# Nanobody substitutions against a phenylacetic acid degradation-related protein

The surface covered by this nanobody combined an N-terminal helix, a neighbouring patch of leucine and tyrosine, a central loop and the C-terminal tail. It belonged to a phenylacetic acid degradation-related protein from *Alicycliphilus denitrificans*. All structures and binding outcomes here were computed, not measured.

Target sequence: MDSPFLGMLGVELVELRQDWCVLELEVHPRHCNRRGTLHGGMISALLDAGCVYAAITLNDESALAGGATVMLSVNFTSEAQSGTRIRVEALVERRGRGITFCSGRLLGPEGDLIAASHCAVKVYRAPE

Starting nanobody: EVQLVESGGGLVQAGGSLRLSCVASGISVEYRPLAWYRQPPGNERDWVATIVMKVKLYADSVKGRFTVSRDNAKNTLYLQMNSLEPEDTATYYCWDIGLRIWGQGTLVTVSS

Here is the predicted structure of the unmutated complex.
Amino acid sequence: MDSPFLGMLGVELVELRQDWCVLELEVHPRHCNRRGTLHGGMISALLDAGCVYAAITLNDESALAGGATVMLSVNFTSEAQSGTRIRVEALVERRGRGITFCSGRLLGPEGDLIAASHCAVKVYRAPE
Amino acid sequence: EVQLVESGGGLVQAGGSLRLSCVASGISVEYRPLAWYRQPPGNERDWVATIVMKVKLYADSVKGRFTVSRDNAKNTLYLQMNSLEPEDTATYYCWDIGLRIWGQGTLVTVSS
């Protein structure tokens, strides 16, 4: 996970707890394609980050592990315009032996769905 | 090459304070997911604190006593440890979550 990239883009980590992550972003022209709508790559980056953060929250005390995305599938359902505040909600669906399966939703200010994702994250615990 | 180097450990009496430093090279600490772990005498490395963007998380055993922070200008992660207890005696390590890299560790000994 590359938090410097997200930080430079103005992404805010609003909530991080076991199996759950919320990110928010105020959409500006720099996040948009030439048509002025939120770039599909930016949507994918937000959903990936949310799912990875949710996946790496191990233990009741929310100790973070390392993680790497193995698969990300994104359904783009609607567009977001510059000037809107958007929200990613990411949830762990199932923790396997090294692979954690997550879902993500990118929501507009009215709760309308902009995109949804499924993500498989390989989770690495810190070495002993 | 990416390196993390801890310092600031030492001997301190119970109730005292120390600030540990973890200086990074080869990467910027800005926005990076970074953590502190500690290994008490024995085999287990225990999680202490994590900083991710602006979010700071702490193990229950250190909440209210320890504070994690970073200084981007000095490319350094800090752990401020207050109200130290003998149970805090350990080798303290910084950990880069994304790269899965440890520092070398710095020893903290808290005497009664």

Numbering runs sequentially along each chain and follows no antibody scheme. Each variant was compared with the parent sequence, the best design at that point.

## 1. Position 31

Changing tyrosine 31 to tryptophan, in the binder's CDR1, was expected to leave affinity about the same. The larger ring still lay against target Pro4 and Gly7, but the residue lost its packing and backbone hydrogen bond with Ser3. Tyrosine stayed in the parent sequence.

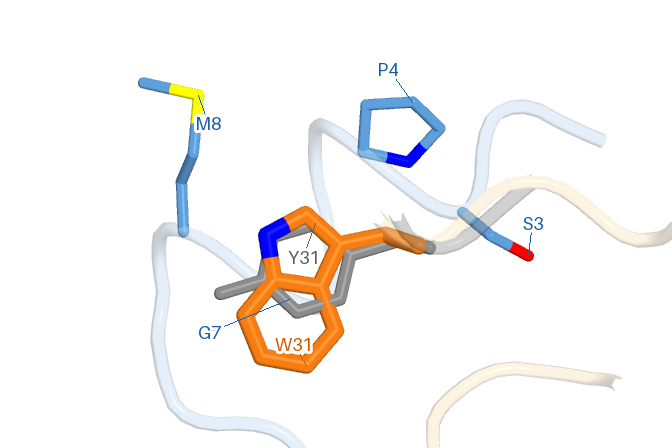
Tyrosine 31 (gray) to tryptophan (orange), with target Ser3, Pro4, Gly7 and Met8 (blue). These views use one predicted model apiece and draw its polar contacts as dashes; the discussion ignores those that don't recur across predictions.

## 2. Positions 50 and 97

Threonine 50 to serine in CDR2 and isoleucine 97 to glutamine in CDR3 were together expected to reduce affinity. Both original residues touched target Leu64, and the variant could not be placed reliably. Smaller or more polar side chains may have covered that leucine less well.

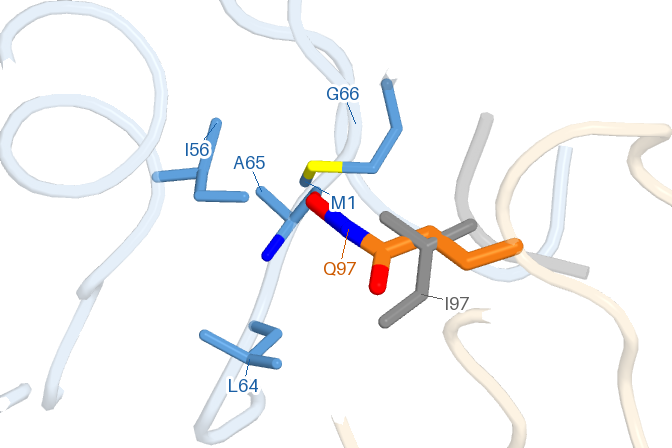
Isoleucine 97 to glutamine, with target Ile56, Leu64, Ala65 and Gly66.

## 3. Positions 32 and 52

Arginine 32 to lysine in CDR1, paired with valine 52 to arginine in CDR2, greatly reduced predicted affinity. Arg32 had touched target Pro4, while Val52 sat among target Leu13, Tyr53 and Leu64. No dependable pose emerged. A long, charged side chain probably suited that hydrophobic patch poorly, though either substitution could have contributed.

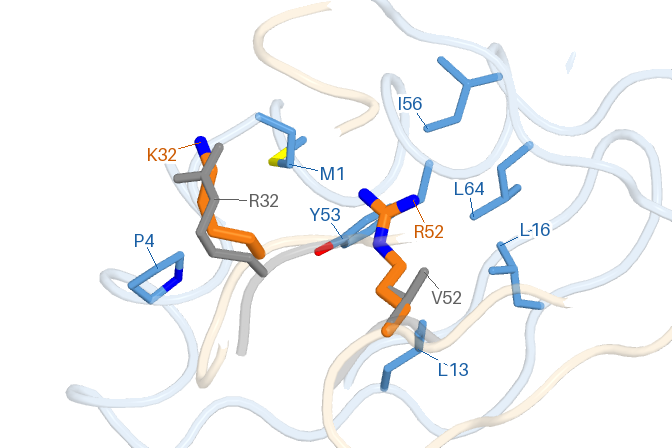
Valine 52 to arginine and arginine 32 to lysine, overlaid on the earlier pose, with target Pro4, Leu13, Tyr53 and Leu64.

## 4. Position 33

The CDR1 substitution of proline 33 to threonine was expected to enhance affinity and was carried forward. Proline had rested against target Ser3, whereas threonine only grazed Leu64. These contacts did not explain the gain. Removing proline's backbone constraint may have let the loop settle differently.

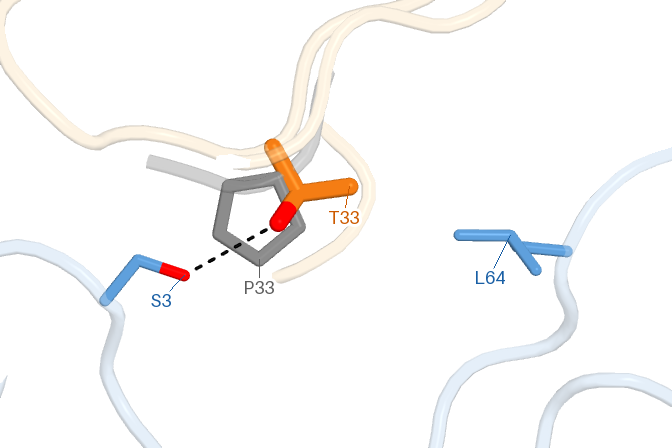
Proline 33 to threonine, with target Ser3 and Leu64.

## 5. Positions 52 and 97

Combining valine 52 to tyrosine with isoleucine 97 to tyrosine was expected to reduce affinity sharply. Both aliphatic residues had met target Leu64, and the variant's placement was uncertain. Two bulky phenol rings may have crowded the area, but their effects could not be separated.

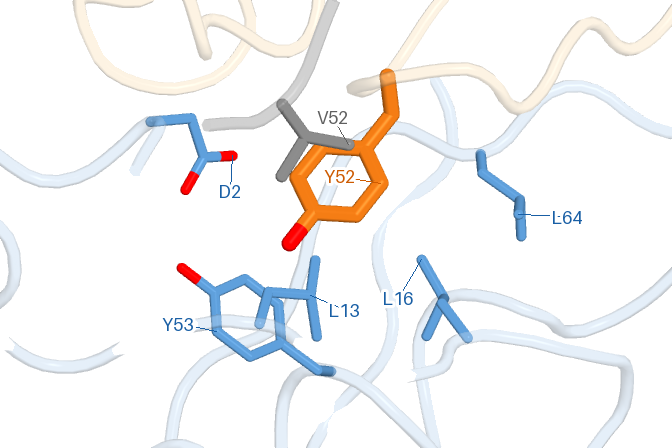
Valine 52 to tyrosine, with target Leu13, Leu16, Tyr53 and Leu64.

## 6. Position 52

On its own, valine 52 to phenylalanine greatly reduced predicted affinity. Valine's fit against target Leu13, Tyr53 and Leu64 gave way to an unreliable pose. Since phenylalanine is also hydrophobic, size or shape was the likely problem.

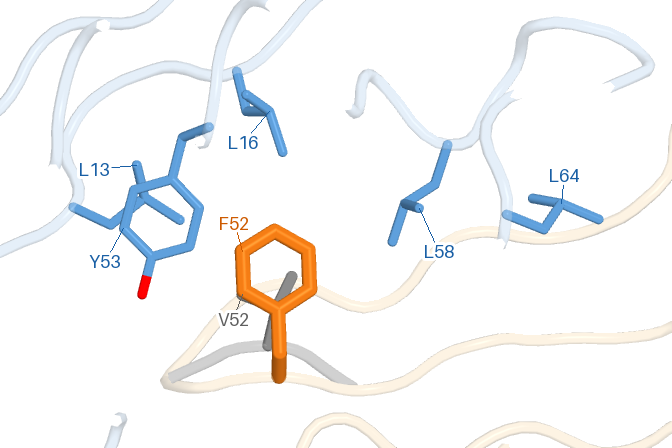
Valine 52 to phenylalanine, with target Leu13, Leu16, Tyr53 and Leu64.

## 7. Position 31

Tyrosine 31 to tryptophan, now alongside binder Thr33, was expected to enhance affinity and entered the parent sequence. Both rings contacted target Ser3, Pro4 and Gly7, and the broader indole may have covered this helix better. Unlike in variant 1, Ser3 packing survived and there was no hydrogen bond to lose, so the substitution's value apparently depended on its neighbours.

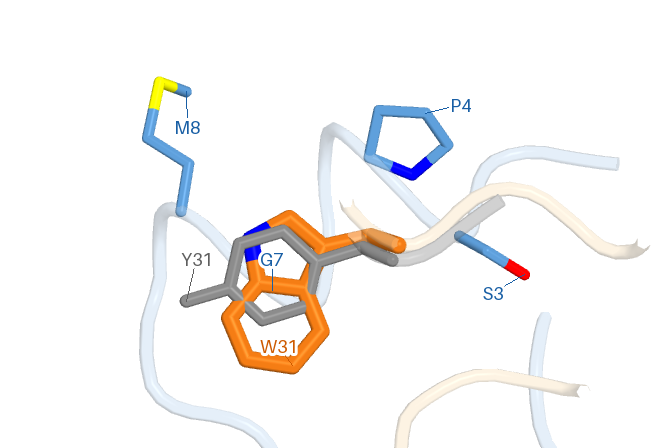
Tyrosine 31 to tryptophan, with target Ser3, Pro4, Gly7 and Met8.

## 8. Position 58

For tyrosine 58 to arginine in CDR2, the prediction was reduced affinity. Neither residue made a lasting contact with the target, and binder Trp31 gained a backbone hydrogen bond to target Ser3. The contacts left the decline unexplained.

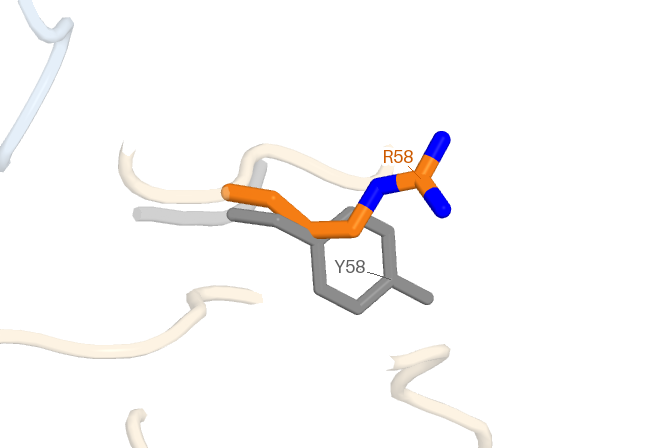
Tyrosine 58 to arginine, with no target residue near enough to draw.

## 9. Position 100

Changing arginine 100 to proline in CDR3 was expected to reduce affinity. Arginine had lain against target Tyr124, while proline merely brushed Pro127. New hydrogen bonds, from the binder's Trp31 backbone to target Ser3 and from its Trp102 to the target's Pro127 backbone, apparently did not compensate. Proline may also have strained the loop.

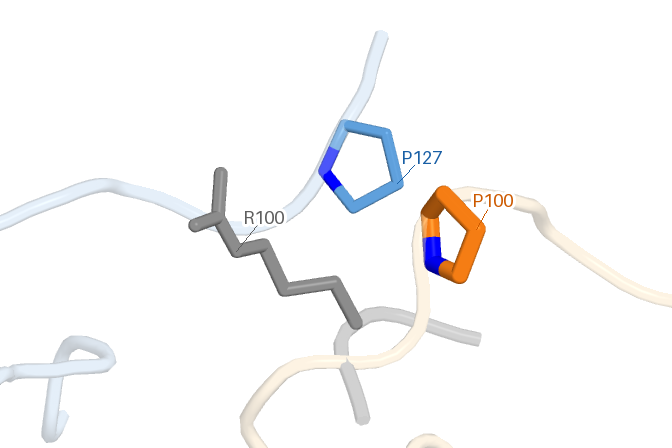
Arginine 100 to proline, with target Pro127 and the earlier binder overlaid on the new pose.

## 10. Position 32

A large reduction in predicted affinity followed arginine 32 to asparagine. Light contact with target Ser3 and Pro4 became equally light contact with Asp2. Elsewhere, binder Val52 lost target Leu64 and binder Met53 lost target Tyr53, suggesting that Arg32 helped position CDR2 despite touching little itself.

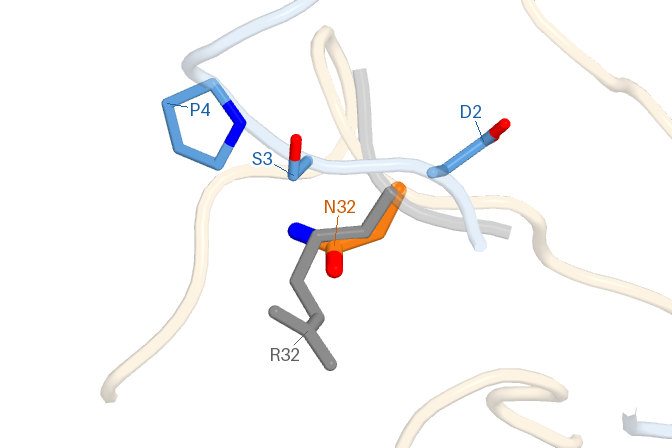
Arginine 32 to asparagine, with target Asp2, Ser3 and Pro4.

## 11. Position 31

Tryptophan 31 to glutamate was expected to reduce affinity greatly. The indole had covered target Ser3, Pro4 and Gly7, and without it no trustworthy pose was found. A flexible, charged side chain was probably a poor replacement for a flat ring on this uncharged stretch.

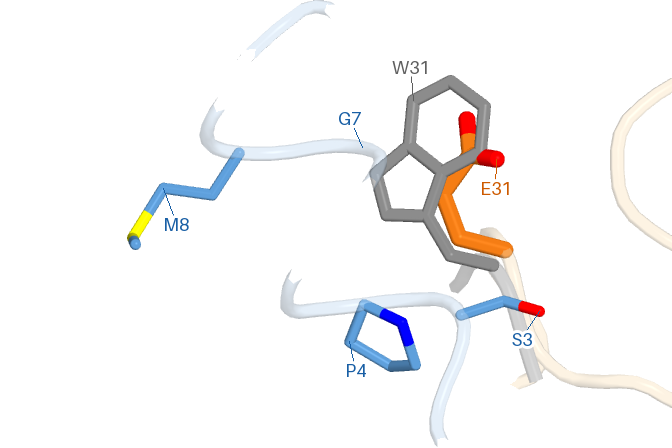
Tryptophan 31 to glutamate, with target Ser3, Pro4, Gly7 and Met8.

## 12. Positions 56 and 97

Lysine 56 to threonine in CDR2 and isoleucine 97 to phenylalanine in CDR3 were jointly expected to enhance affinity, and both were kept. Position 56 had no consistent target contact before or after. Phe97 retained target Leu64 and also reached Ala126, bridging loop and tail.

Binder Tyr37 gained contact with target Pro127, as did binder Met53 with target Ser3, and binder Arg100 formed a hydrogen bond to target Tyr124. The binder's Trp31 and Thr50 lost their packing against target Ser3 and Leu64, respectively. The ring's longer reach was a plausible cause of the gain, but neither substitution was tested alone.

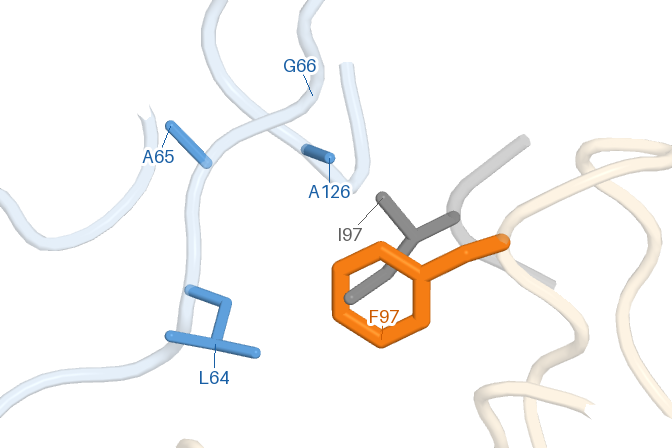
Isoleucine 97 to phenylalanine, with target Leu64, Ala65, Gly66 and Ala126.

## 13. Position 50

With threonine 50 to aspartate, affinity was expected to fall steeply. Threonine had only skimmed target Leu64, whereas aspartate packed against it and hydrogen-bonded to its backbone. Binder Trp31 and Phe97 also gained contacts, although Met53 lost target Ser3. The cost of partly burying a carboxylate beside a leucine may have outweighed these additions.

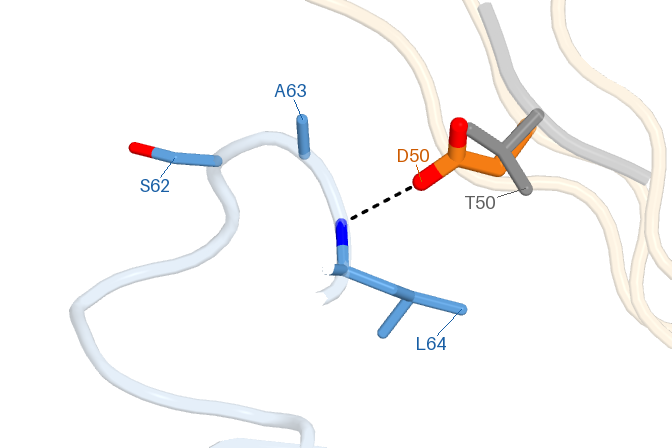
Threonine 50 to aspartate, with target Ser62, Ala63 and Leu64.

## 14. Position 53

Methionine 53 to isoleucine in CDR2 was expected to reduce affinity substantially. Methionine had spanned target Ser3, Leu6 and Leu13. Isoleucine kept only Ser3, and binder Val52 lost target Leu64. The shorter, branched side chain seemed unable to reach the two leucines.

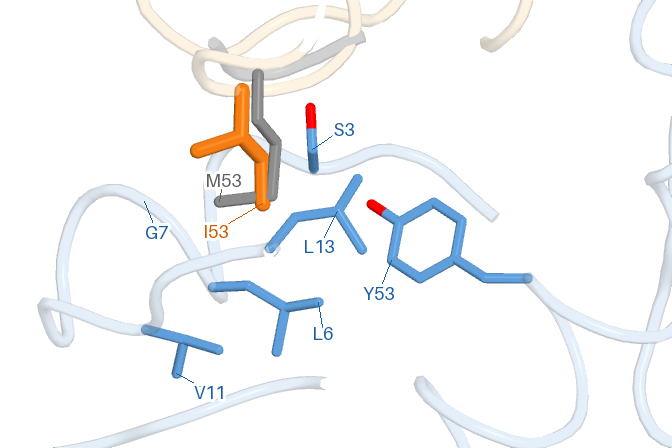
Methionine 53 to isoleucine, with target Ser3, Leu6, Leu13 and Tyr53.

## 15. Position 31

Changing tryptophan 31 to leucine strongly reduced predicted affinity. Leucine kept target Gly7 but lost Pro4, and binder Arg100 lost its hydrogen bond to target Tyr124, although binder Thr50 and Phe97 gained packing. Hydrophobicity alone appeared insufficient without a broad ring.

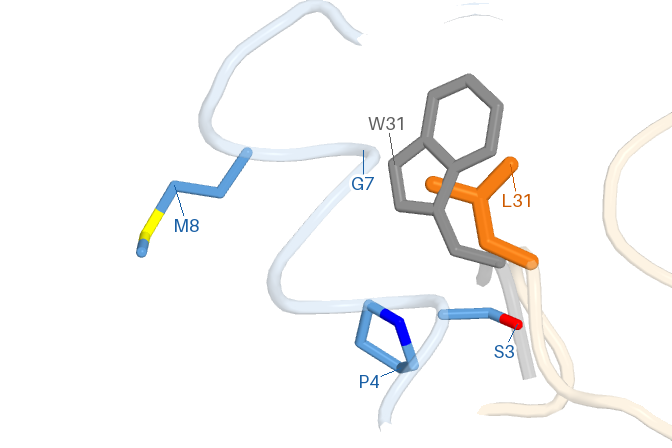
Tryptophan 31 to leucine, with target Ser3, Pro4, Gly7 and Met8.

## 16. Positions 33 and 100

Threonine 33 to asparagine, together with arginine 100 to leucine, was expected to reduce affinity greatly. Asn33 turned a faint contact with target Ser3 into a hydrogen bond, and binder Trp31 also engaged that serine. Leu100 still touched target Tyr124 but lost the hydrogen bond, while the binder's Tyr37 and Met53 lost packing against target Pro127 and Ser3, respectively. A looser hold on the tail may have mattered, but neither substitution was isolated.

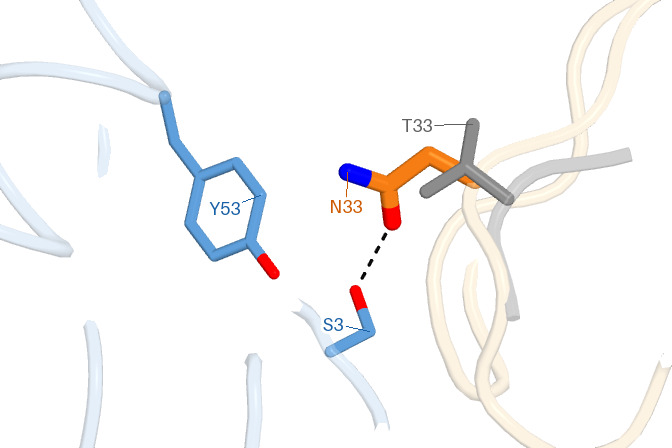
Threonine 33 to asparagine, with target Ser3 and Tyr53.

## 17. Position 52

For valine 52 to histidine, a large reduction in affinity was predicted. No reliable arrangement replaced valine's contacts with target Leu13, Tyr53 and Leu64. The imidazole was probably too large, and perhaps too polar, for this patch.

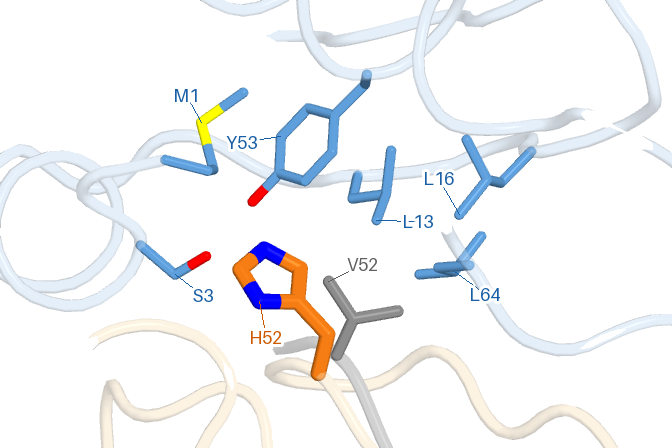
Valine 52 to histidine, overlaid on the earlier pose, with target Leu13, Leu16, Tyr53 and Leu64.

## 18. Position 52

Valine 52 to phenylalanine, repeated in the newer parent sequence, was again expected to reduce affinity sharply. Valine had still met target Leu13, Tyr53 and Leu64, and the variant's pose was again uncertain. The intervening substitutions had apparently made no room for a ring.

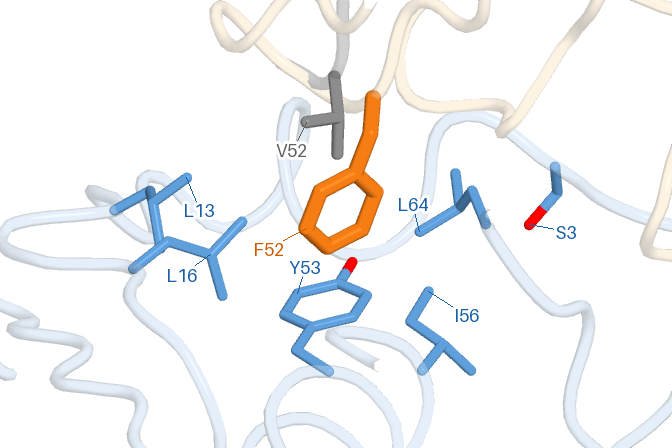
Valine 52 to phenylalanine, with target Leu13, Tyr53, Ile56 and Leu64.

## 19. Position 57

Leucine 57 to histidine in CDR2 greatly reduced expected affinity. Leucine had touched target Leu64, but histidine met Leu16 instead, and binder Val52 made the same switch. Binder Tyr37 and Met53 lost contacts, and framework Glu44 approached the like-charged target Glu128. Removing a hydrophobic partner of Leu64 seemed to shift the wider interface.

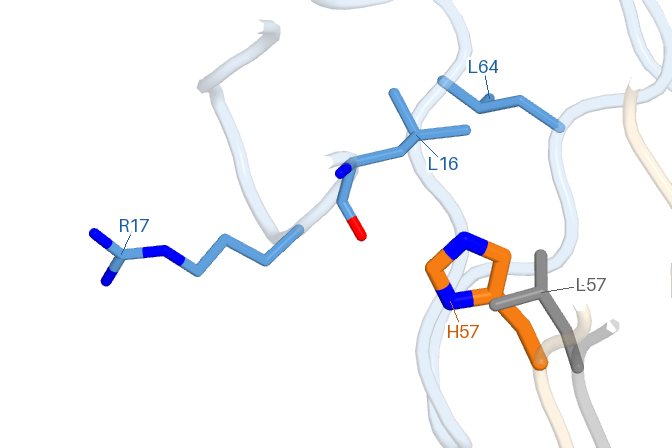
Leucine 57 to histidine, with target Leu16, Arg17 and Leu64.

## The resulting design

Variant 12 was the best overall, with a confidently modelled interface and predicted affinity far above the start. It carried tyrosine 31 to tryptophan, proline 33 to threonine, lysine 56 to threonine and isoleucine 97 to phenylalanine.

Final nanobody: EVQLVESGGGLVQAGGSLRLSCVASGISVEWRTLAWYRQPPGNERDWVATIVMKVTLYADSVKGRFTVSRDNAKNTLYLQMNSLEPEDTATYYCWDFGLRIWGQGTLVTVSS

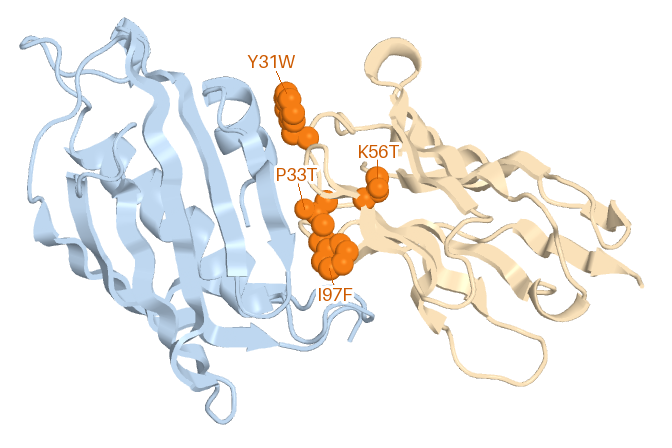
The final complex, with the target pale blue, the binder pale orange and the substituted side chains as orange spheres.

## What this target wants from a binder

The predictions favored closely fitted hydrophobic side chains in CDR2: compact Val52 among target Leu13, Tyr53 and Leu64, long and flexible Met53 reaching target Leu6 and Leu13, and Leu57 against target Leu64. In CDR1, they favored a broad aromatic at 31 over target Pro4 and Gly7, with tryptophan ahead of tyrosine once Thr33 was present.

Toward the tail, the favored binder had Phe97, introduced together with Thr56, bridging target Leu64 and Ala126. Its Arg100 both packed against and hydrogen-bonded to target Tyr124. The binder's Tyr37, Trp95 and Trp102 surrounded target Pro127, and its Trp47 covered target Ser62 and Ala63, though these four were never varied.

The predictions argued against bulky residues at binder position 52, isoleucine at 53, glutamate or leucine at 31, aspartate at 50, histidine at 57 and proline at 100. They also favored keeping binder Arg32 and Tyr58 despite little direct contact. Overall, they favored preserving the hydrophobic fit over simply adding hydrogen bonds.